User: The target is a bacterial galactosyldiacylglycerol synthase, possibly just one domain of it.

Target sequence: MINLYDTHGRPLGSISETHLQFLIDSMEEESLDDQDYYLEAATLDYLEARGADMELVHFLRGLLGDHTGLTVRWSRD

Starting nanobody, numbered sequentially along the chain: DVQLVESGGGVVQPGGSLRLSCVASGYISRFFLLGWYRQAPGKEREKVAHIFNRDYLAYADSAKGRFTISRDESKNTVYLQMNSLRPEDTAAYYCRALLRNSANPYWGQGTLVTVSS

The predicted pose of the binder on its target:
């Protein structure tokens, strides 16, 4: 289980290891220890076009809501 | 710390072509999203073309088939080749760059494109 947090440490929910690996593969050019991503509507459209499953896309769109963008930080528990 | 400077705008007749350049002061390979936006007078700024993660291209419907976004890492430059220009393409064109983990995009100051006979 992978927990997501905002920039203030507020919990946003959790995702699977498979979902995390998809985000890593989609958002990063090379391996690094980065644990946060900035997501905006265009980013979510890109993830969907790249083949993100519907559960992940719906979850992230729900977190974004009507905000311009959302920074998420992930950690393993 | 990254600055984006657009150039290549100008006045062109309908059916003409222009090539816009956006030179970055840092490595463009750092950016998750590189793109061109435009804003016509009295209208909201709109997407024209994006490059996601170096090699995934997305175009607005109005740009497909006429515009090509590209990048040259050796020159730290993003290009927009605009062909078959129409009067409705008249706008200020802006380069945008976004890191995968920053809420603060970089914008250029814009370059004006006028399509007019």
């Amino acid at each position: 289980m992978i927990n997501l947090y905002d920039t203030h440490g507020r919990p946003l929910g959790s995702i699977s290891e498979t979902h995390l690996q998809f985000l890593i593969d989609s958002m990063e050019e090379e391996s690094l220890d980065d644990q946060d991503y900035y997501l905006e509507a265009a980013t979510l459209d890109y993830l969907e076009a790249r083949g993100a499953d519907m559960e992940l896309v719906h979850f992230l769109r729900g977190l974004l809501g009507d905000h311009t963008g959302l920074t998420v930080r992930w950690s393993r528990d | 710390d990254v600055q984006l400077v657009e150039s290549g705008g100008g006045v062109v007749q309908p059916g003409g072509s222009l090539r816009l350049s956006c030179v970055a002061s840092g490595y463009i390979s750092r950016f998750f999203l590189l793109g061109w936006y435009r804003q016509a007078p009295g209208k909201e700024r709109e997407k024209v073309a994006h490059i996601f993660n170096r090699d995934y291209l997305a175009y607005a419907d109005s740009a497909k088939g006429r515009f090509t976004i590209s990048r040259d890492e050796s020159k730290n430059t993003v290009y927009l080749q605009m062909n078959s220009l129409r009067p409705e393409d008249t706008a200020a064109y802006y380069c945008r760059a976004l890191l995968r983990n920053s809420a603060n995009p970089y914008w250029g100051q814009g370059t004006l494109v006028t399509v007019s006979s």

Reply: All the structures and outcomes here are model predictions, and none has been checked by experiment.

User: Does swapping the binder's asparagine 101 to arginine impair binding?

Reply: Yes, binding is predicted to be impaired. Asn101, in the CDR3 loop, rests against the target's Asp36. Arginine might seem a natural partner for that acid, but the variant has no reliable pose, so the cause is unclear. The starting design remains the template, the best design so far, on which each round builds.

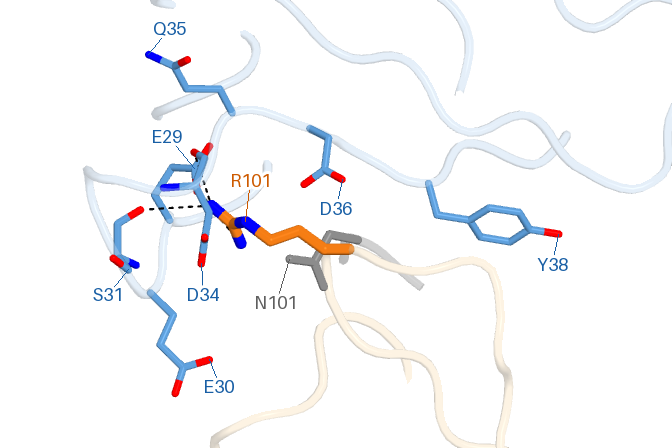
Asparagine 101 to arginine near the target's Asp34, Asp36 and Tyr38, with the old side chain gray, the new one orange and target residues blue. In every panel, a dashed line is a polar contact in that particular model; the discussion ignores those that don't recur across predictions.

User: Does alanine 103 to tyrosine weaken or strengthen binding?

Reply: It weakens predicted binding sharply. Ala103 in CDR3 sets its methyl group against the target's Tyr38, and with tyrosine the binder cannot be placed with confidence. There may be no room for a second ring.

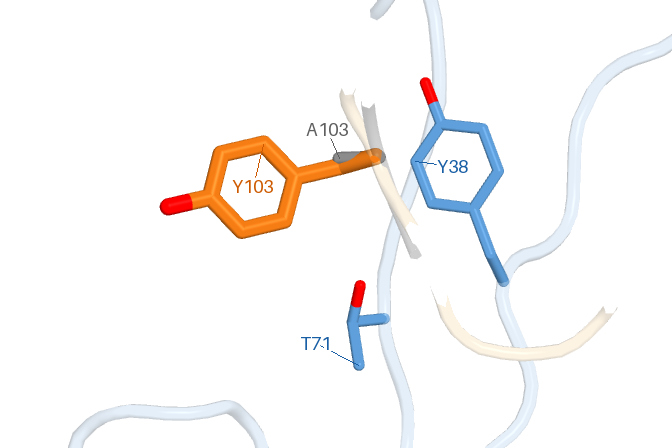
Alanine 103 to tyrosine, with the target's Tyr38 and Thr71.

User: Is tyrosine 56 to arginine expected to increase affinity?

Reply: No, a decrease is expected. Tyr56 in CDR2 lies against the target's helical Tyr46 and Ala49. Arginine keeps Tyr46 but trades Ala49 for the target's Arg50, bringing two positive charges together. That repulsion and the lost ring probably both count against it.

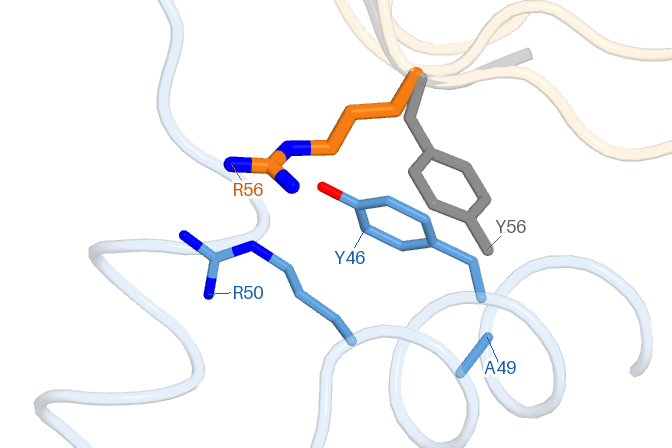
Tyrosine 56 to arginine, with the target's Tyr46, Ala49 and Arg50.

User: Can you tell me whether serine 102 to glycine damages the interface?

Reply: Yes, predicted binding suffers. Either residue only grazes the target's Tyr38, but the binder's Arg54 stops packing against the target's Glu29. Glycine may loosen CDR3 and shift the fit, though the local contacts don't show this.

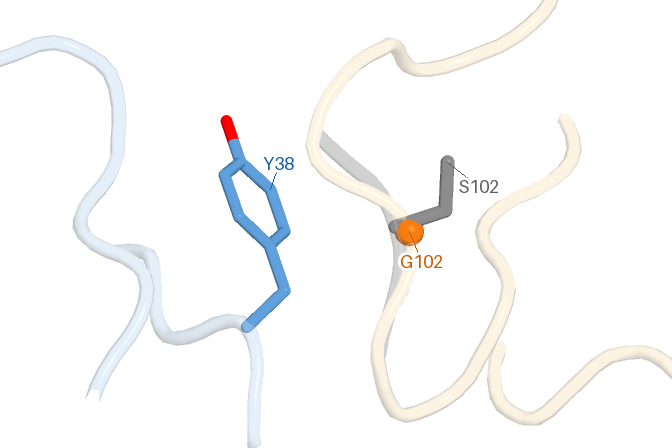
Serine 102 to glycine, with the target's Tyr38.

User: How would binding shift with asparagine 53 to serine?

Reply: It would probably not shift, by the prediction. Asn53 in CDR2 hydrogen bonds to the backbone of the target's Ser26, whereas serine merely brushes the target's Tyr46. That bond seems dispensable, but with no gain the template keeps asparagine.

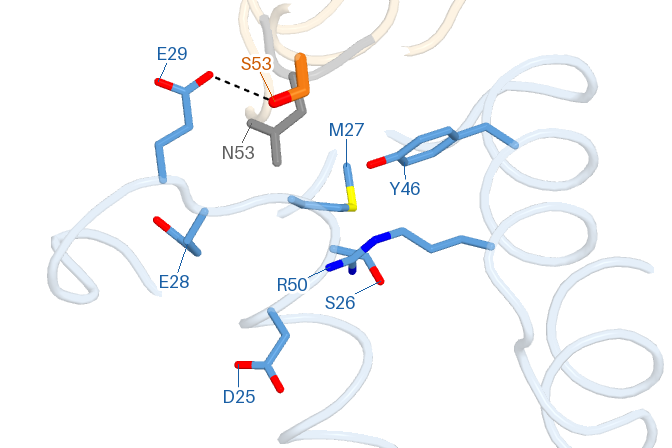
Asparagine 53 to serine, with target residues including Ser26, Glu29 and Tyr46.

User: Does alanine 103 to valine impair binding?

Reply: Yes, the predicted loss is large. Alanine's fit against the target's Tyr38 again gives way to an uncertain pose. Valine adds only two carbons, so together with the tyrosine result this suggests a very tight space.

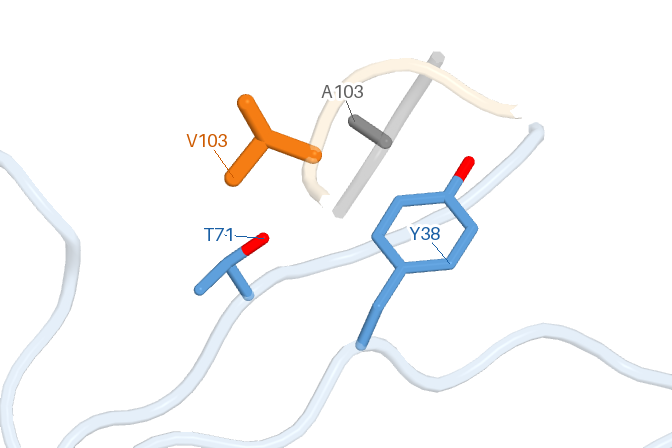
Alanine 103 to valine, with the target's Tyr38 and Thr71.

User: Does phenylalanine 52 to isoleucine weaken or strengthen binding?

Reply: Neither; predicted binding is steady. Both side chains cover the target's Ala42 and Tyr46 from CDR2, so nonpolar bulk seems sufficient without a ring. Elsewhere, the binder's Asn53 and Leu98 pick up the target's Tyr46 and Glu40 respectively, while its Arg100 loses the target's Tyr37. The template is unchanged.

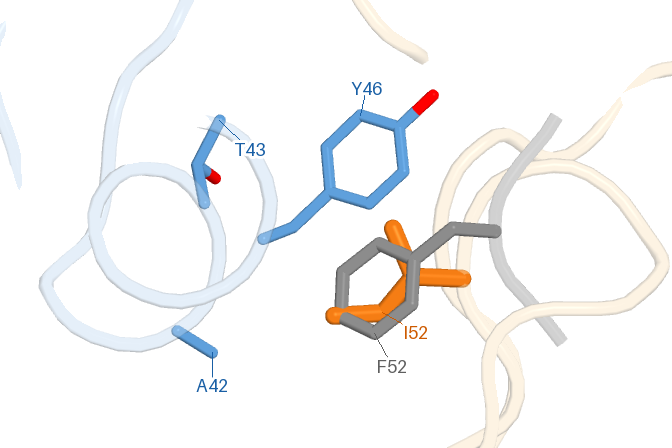
Phenylalanine 52 to isoleucine, with the target's Ala42, Thr43 and Tyr46.

User: Is arginine 100 to lysine expected to raise affinity?

Reply: No real change is expected. Arg100 in CDR3 lies against the target's Met27, Glu28, Asp34 and Tyr37, with a salt bridge to Asp34. Lysine keeps Met27 and Glu28 and moves the bridge to Glu28, so either acid apparently serves. A hydrogen bond between the backbones of this residue and the target's Tyr38 persists. Arginine stays.

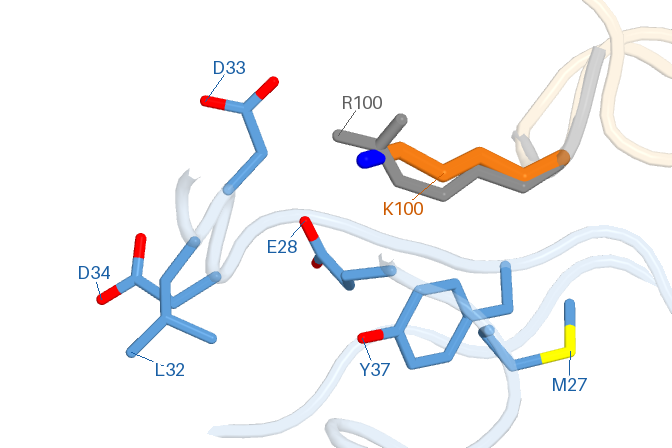
Arginine 100 to lysine, with target residues including Met27, Glu28, Asp34 and Tyr37.

User: Would leucine 98 to tyrosine damage the interface?

Reply: Yes, binding likely suffers in the model. Leu98 in CDR3 leans on the target's Tyr38. Tyrosine keeps that contact, reaches the target's Glu40 and hydrogen bonds to its Thr43, while the binder's Arg100 gains a bond to the backbone of the target's Asp36. These added contacts leave the decline unexplained.

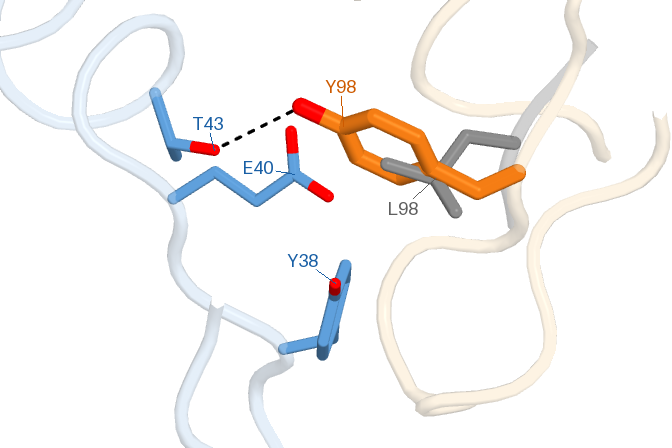
Leucine 98 to tyrosine, with the target's Tyr38, Glu40 and Thr43.

User: How would binding shift with leucine 98 to glycine?

Reply: It is predicted to weaken. Glycine gives up the target's Tyr38, and the binder's Phe32 loses the target's Thr43, although its Asn101 gains the target's Asp34. Since tyrosine also does worse, a medium-sized nonpolar side chain seems to fit best.

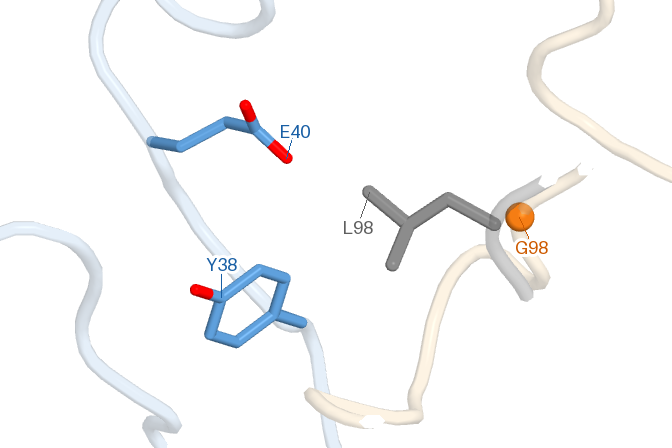
Leucine 98 to glycine, with the target's Tyr38 and Glu40.

User: Does arginine 54 to tryptophan impair binding?

Reply: Yes, modelled binding is impaired. Arg54 in CDR2 lies along the target's Glu29 and forms a salt bridge with it. With tryptophan, no dependable pose emerges. A bulky, neutral ring plausibly suits this acidic loop less well.

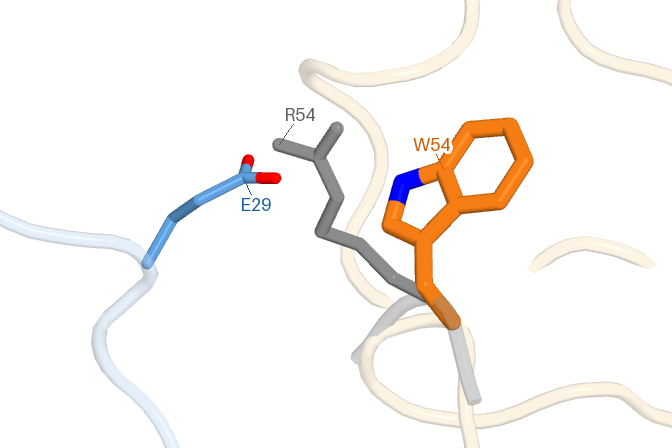
Arginine 54 to tryptophan, with the target's Glu29.

User: Does phenylalanine 32 to methionine weaken or strengthen binding?

Reply: It greatly weakens predicted binding. Phe32 in CDR1 nestles among the target's Met27, Thr43 and Tyr46, and methionine leaves the pose unresolved. Both are nonpolar, so the ring's broad, rigid shape may be what matters.

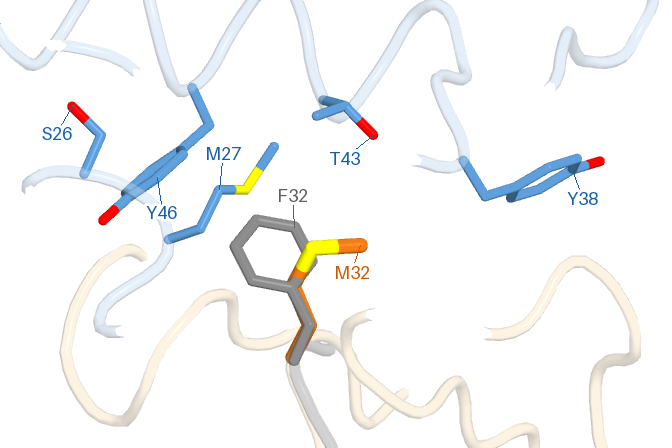
Phenylalanine 32 to methionine, with target residues including Met27, Thr43 and Tyr46.

User: Is tyrosine 56 to phenylalanine expected to increase affinity?

Reply: Yes, an increase is expected. The ring still sits on the target's Tyr46 and Ala49 and now also meets its Arg50. Dropping the hydroxyl may let it settle closer, without the repulsion arginine brings. Phe56 enters the template.

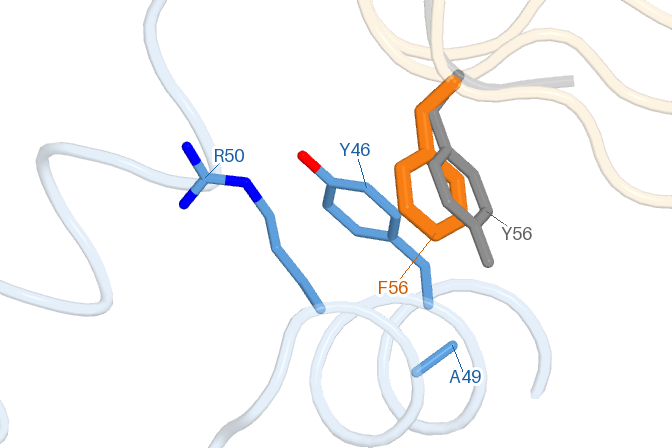
Tyrosine 56 to phenylalanine, with the target's Tyr46, Ala49 and Arg50.

User: Can you tell me whether leucine 99 to glutamate damages the interface?

Reply: No, predicted binding holds. Although this position is in CDR3, neither side chain makes lasting contact with the target, which probably explains why a new charge is tolerated. The template keeps leucine.

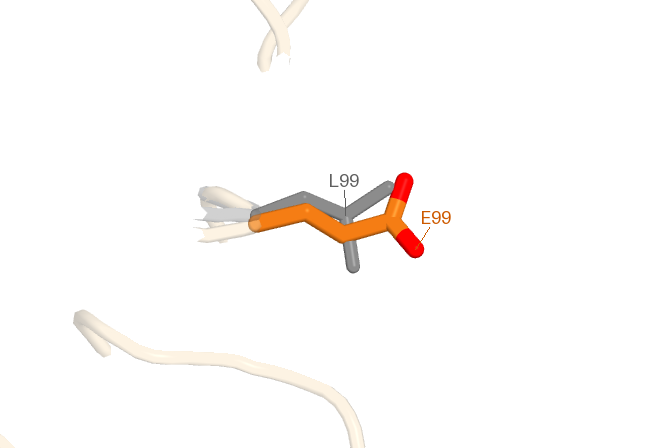
Leucine 99 to glutamate, with no target residue near enough to draw.

User: How would binding shift with arginine 100 to histidine?

Reply: It would probably stay level, the model suggests. Histidine loses the target's Met27 and Glu28, keeps Tyr37, and replaces the Asp34 salt bridge with a hydrogen bond. As with lysine, the backbone bond to the target's Tyr38 survives, and may matter more than any particular side-chain pairing. Arginine is retained.

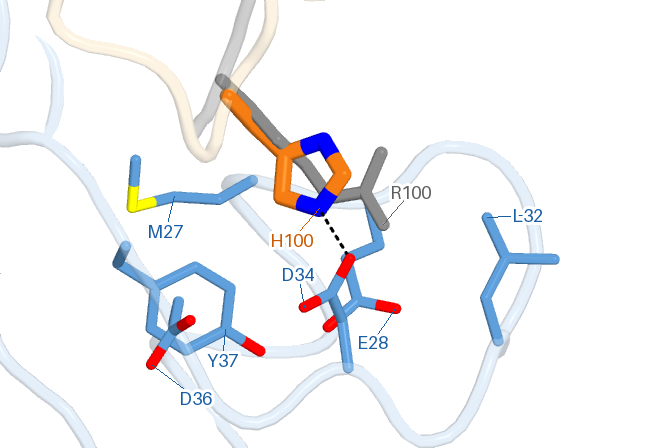
Arginine 100 to histidine, with target residues including Met27, Glu28, Asp34 and Tyr37.

User: Does alanine 58 to serine impair binding?

Reply: No, it improves predicted binding. Neither residue at this CDR2 position touches the target consistently, so contacts don't account for the gain; an indirect effect on the loop is possible. Ser58 joins Phe56 in the template.

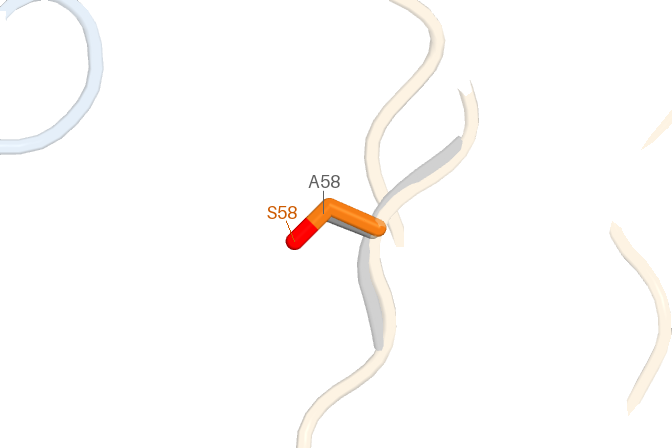
Alanine 58 to serine, with no target residue near enough to draw.

User: Does phenylalanine 52 to lysine weaken or strengthen binding?

Reply: It weakens predicted binding severely. Phe52 covers the target's Ala42 and Tyr46, and the lysine variant finds no convincing pose. Since isoleucine is tolerated, the likely problem is placing a charge on this nonpolar patch. Phenylalanine stays.

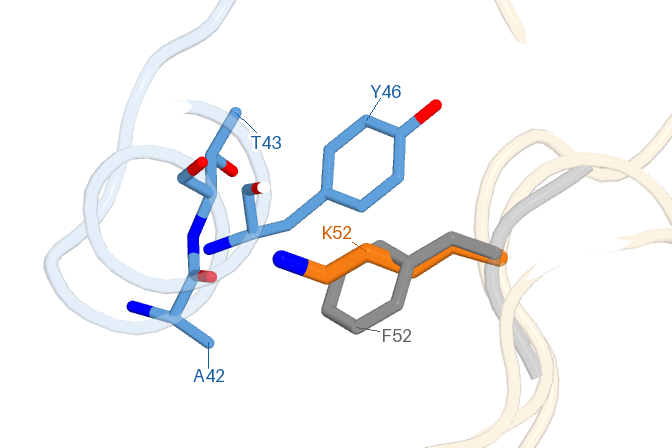
Phenylalanine 52 to lysine, laid onto the template's pose, with the target's Ala42, Thr43 and Tyr46.

User: Which design comes out best overall?

Reply: The one carrying tyrosine 56 to phenylalanine and alanine 58 to serine. It is predicted to bind far better than the start, though its modelled interface is only moderately certain.

Its sequence is: DVQLVESGGGVVQPGGSLRLSCVASGYISRFFLLGWYRQAPGKEREKVAHIFNRDFLSYADSAKGRFTISRDESKNTVYLQMNSLRPEDTAAYYCRALLRNSANPYWGQGTLVTVSS

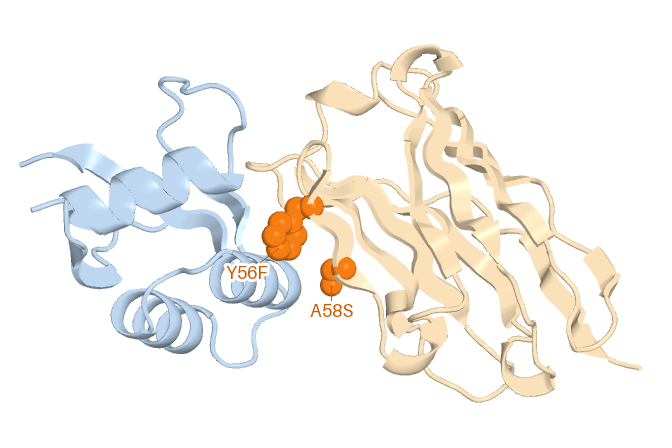
The whole final complex, with the target pale blue, the binder pale orange and the swapped side chains as orange spheres.

User: What does this target want from a binder?

Reply: The predictions favor nonpolar cover for the target's helical surface around Tyr46: phenylalanine at binder positions 32 and 56, and phenylalanine or isoleucine at 52. Against the target's Tyr38, they favor leucine at 98 and a small alanine at 103.

Binder position 100 accepts arginine, lysine or histidine, each keeping the backbone bond to the target's Tyr38. The binder's Arg96 pairs with the target's Glu40, though no round probes it. Arg54 is preferred to tryptophan, even though in the final model it holds the target's Glu29 through a backbone hydrogen bond rather than a salt bridge. Serine is favored at binder position 58, for reasons that remain unclear.

On the binder, the predictions argue against positive charge at 52, 56 or 101, methionine at 32, glycine at 98 or 102, and added bulk at 98 or 103.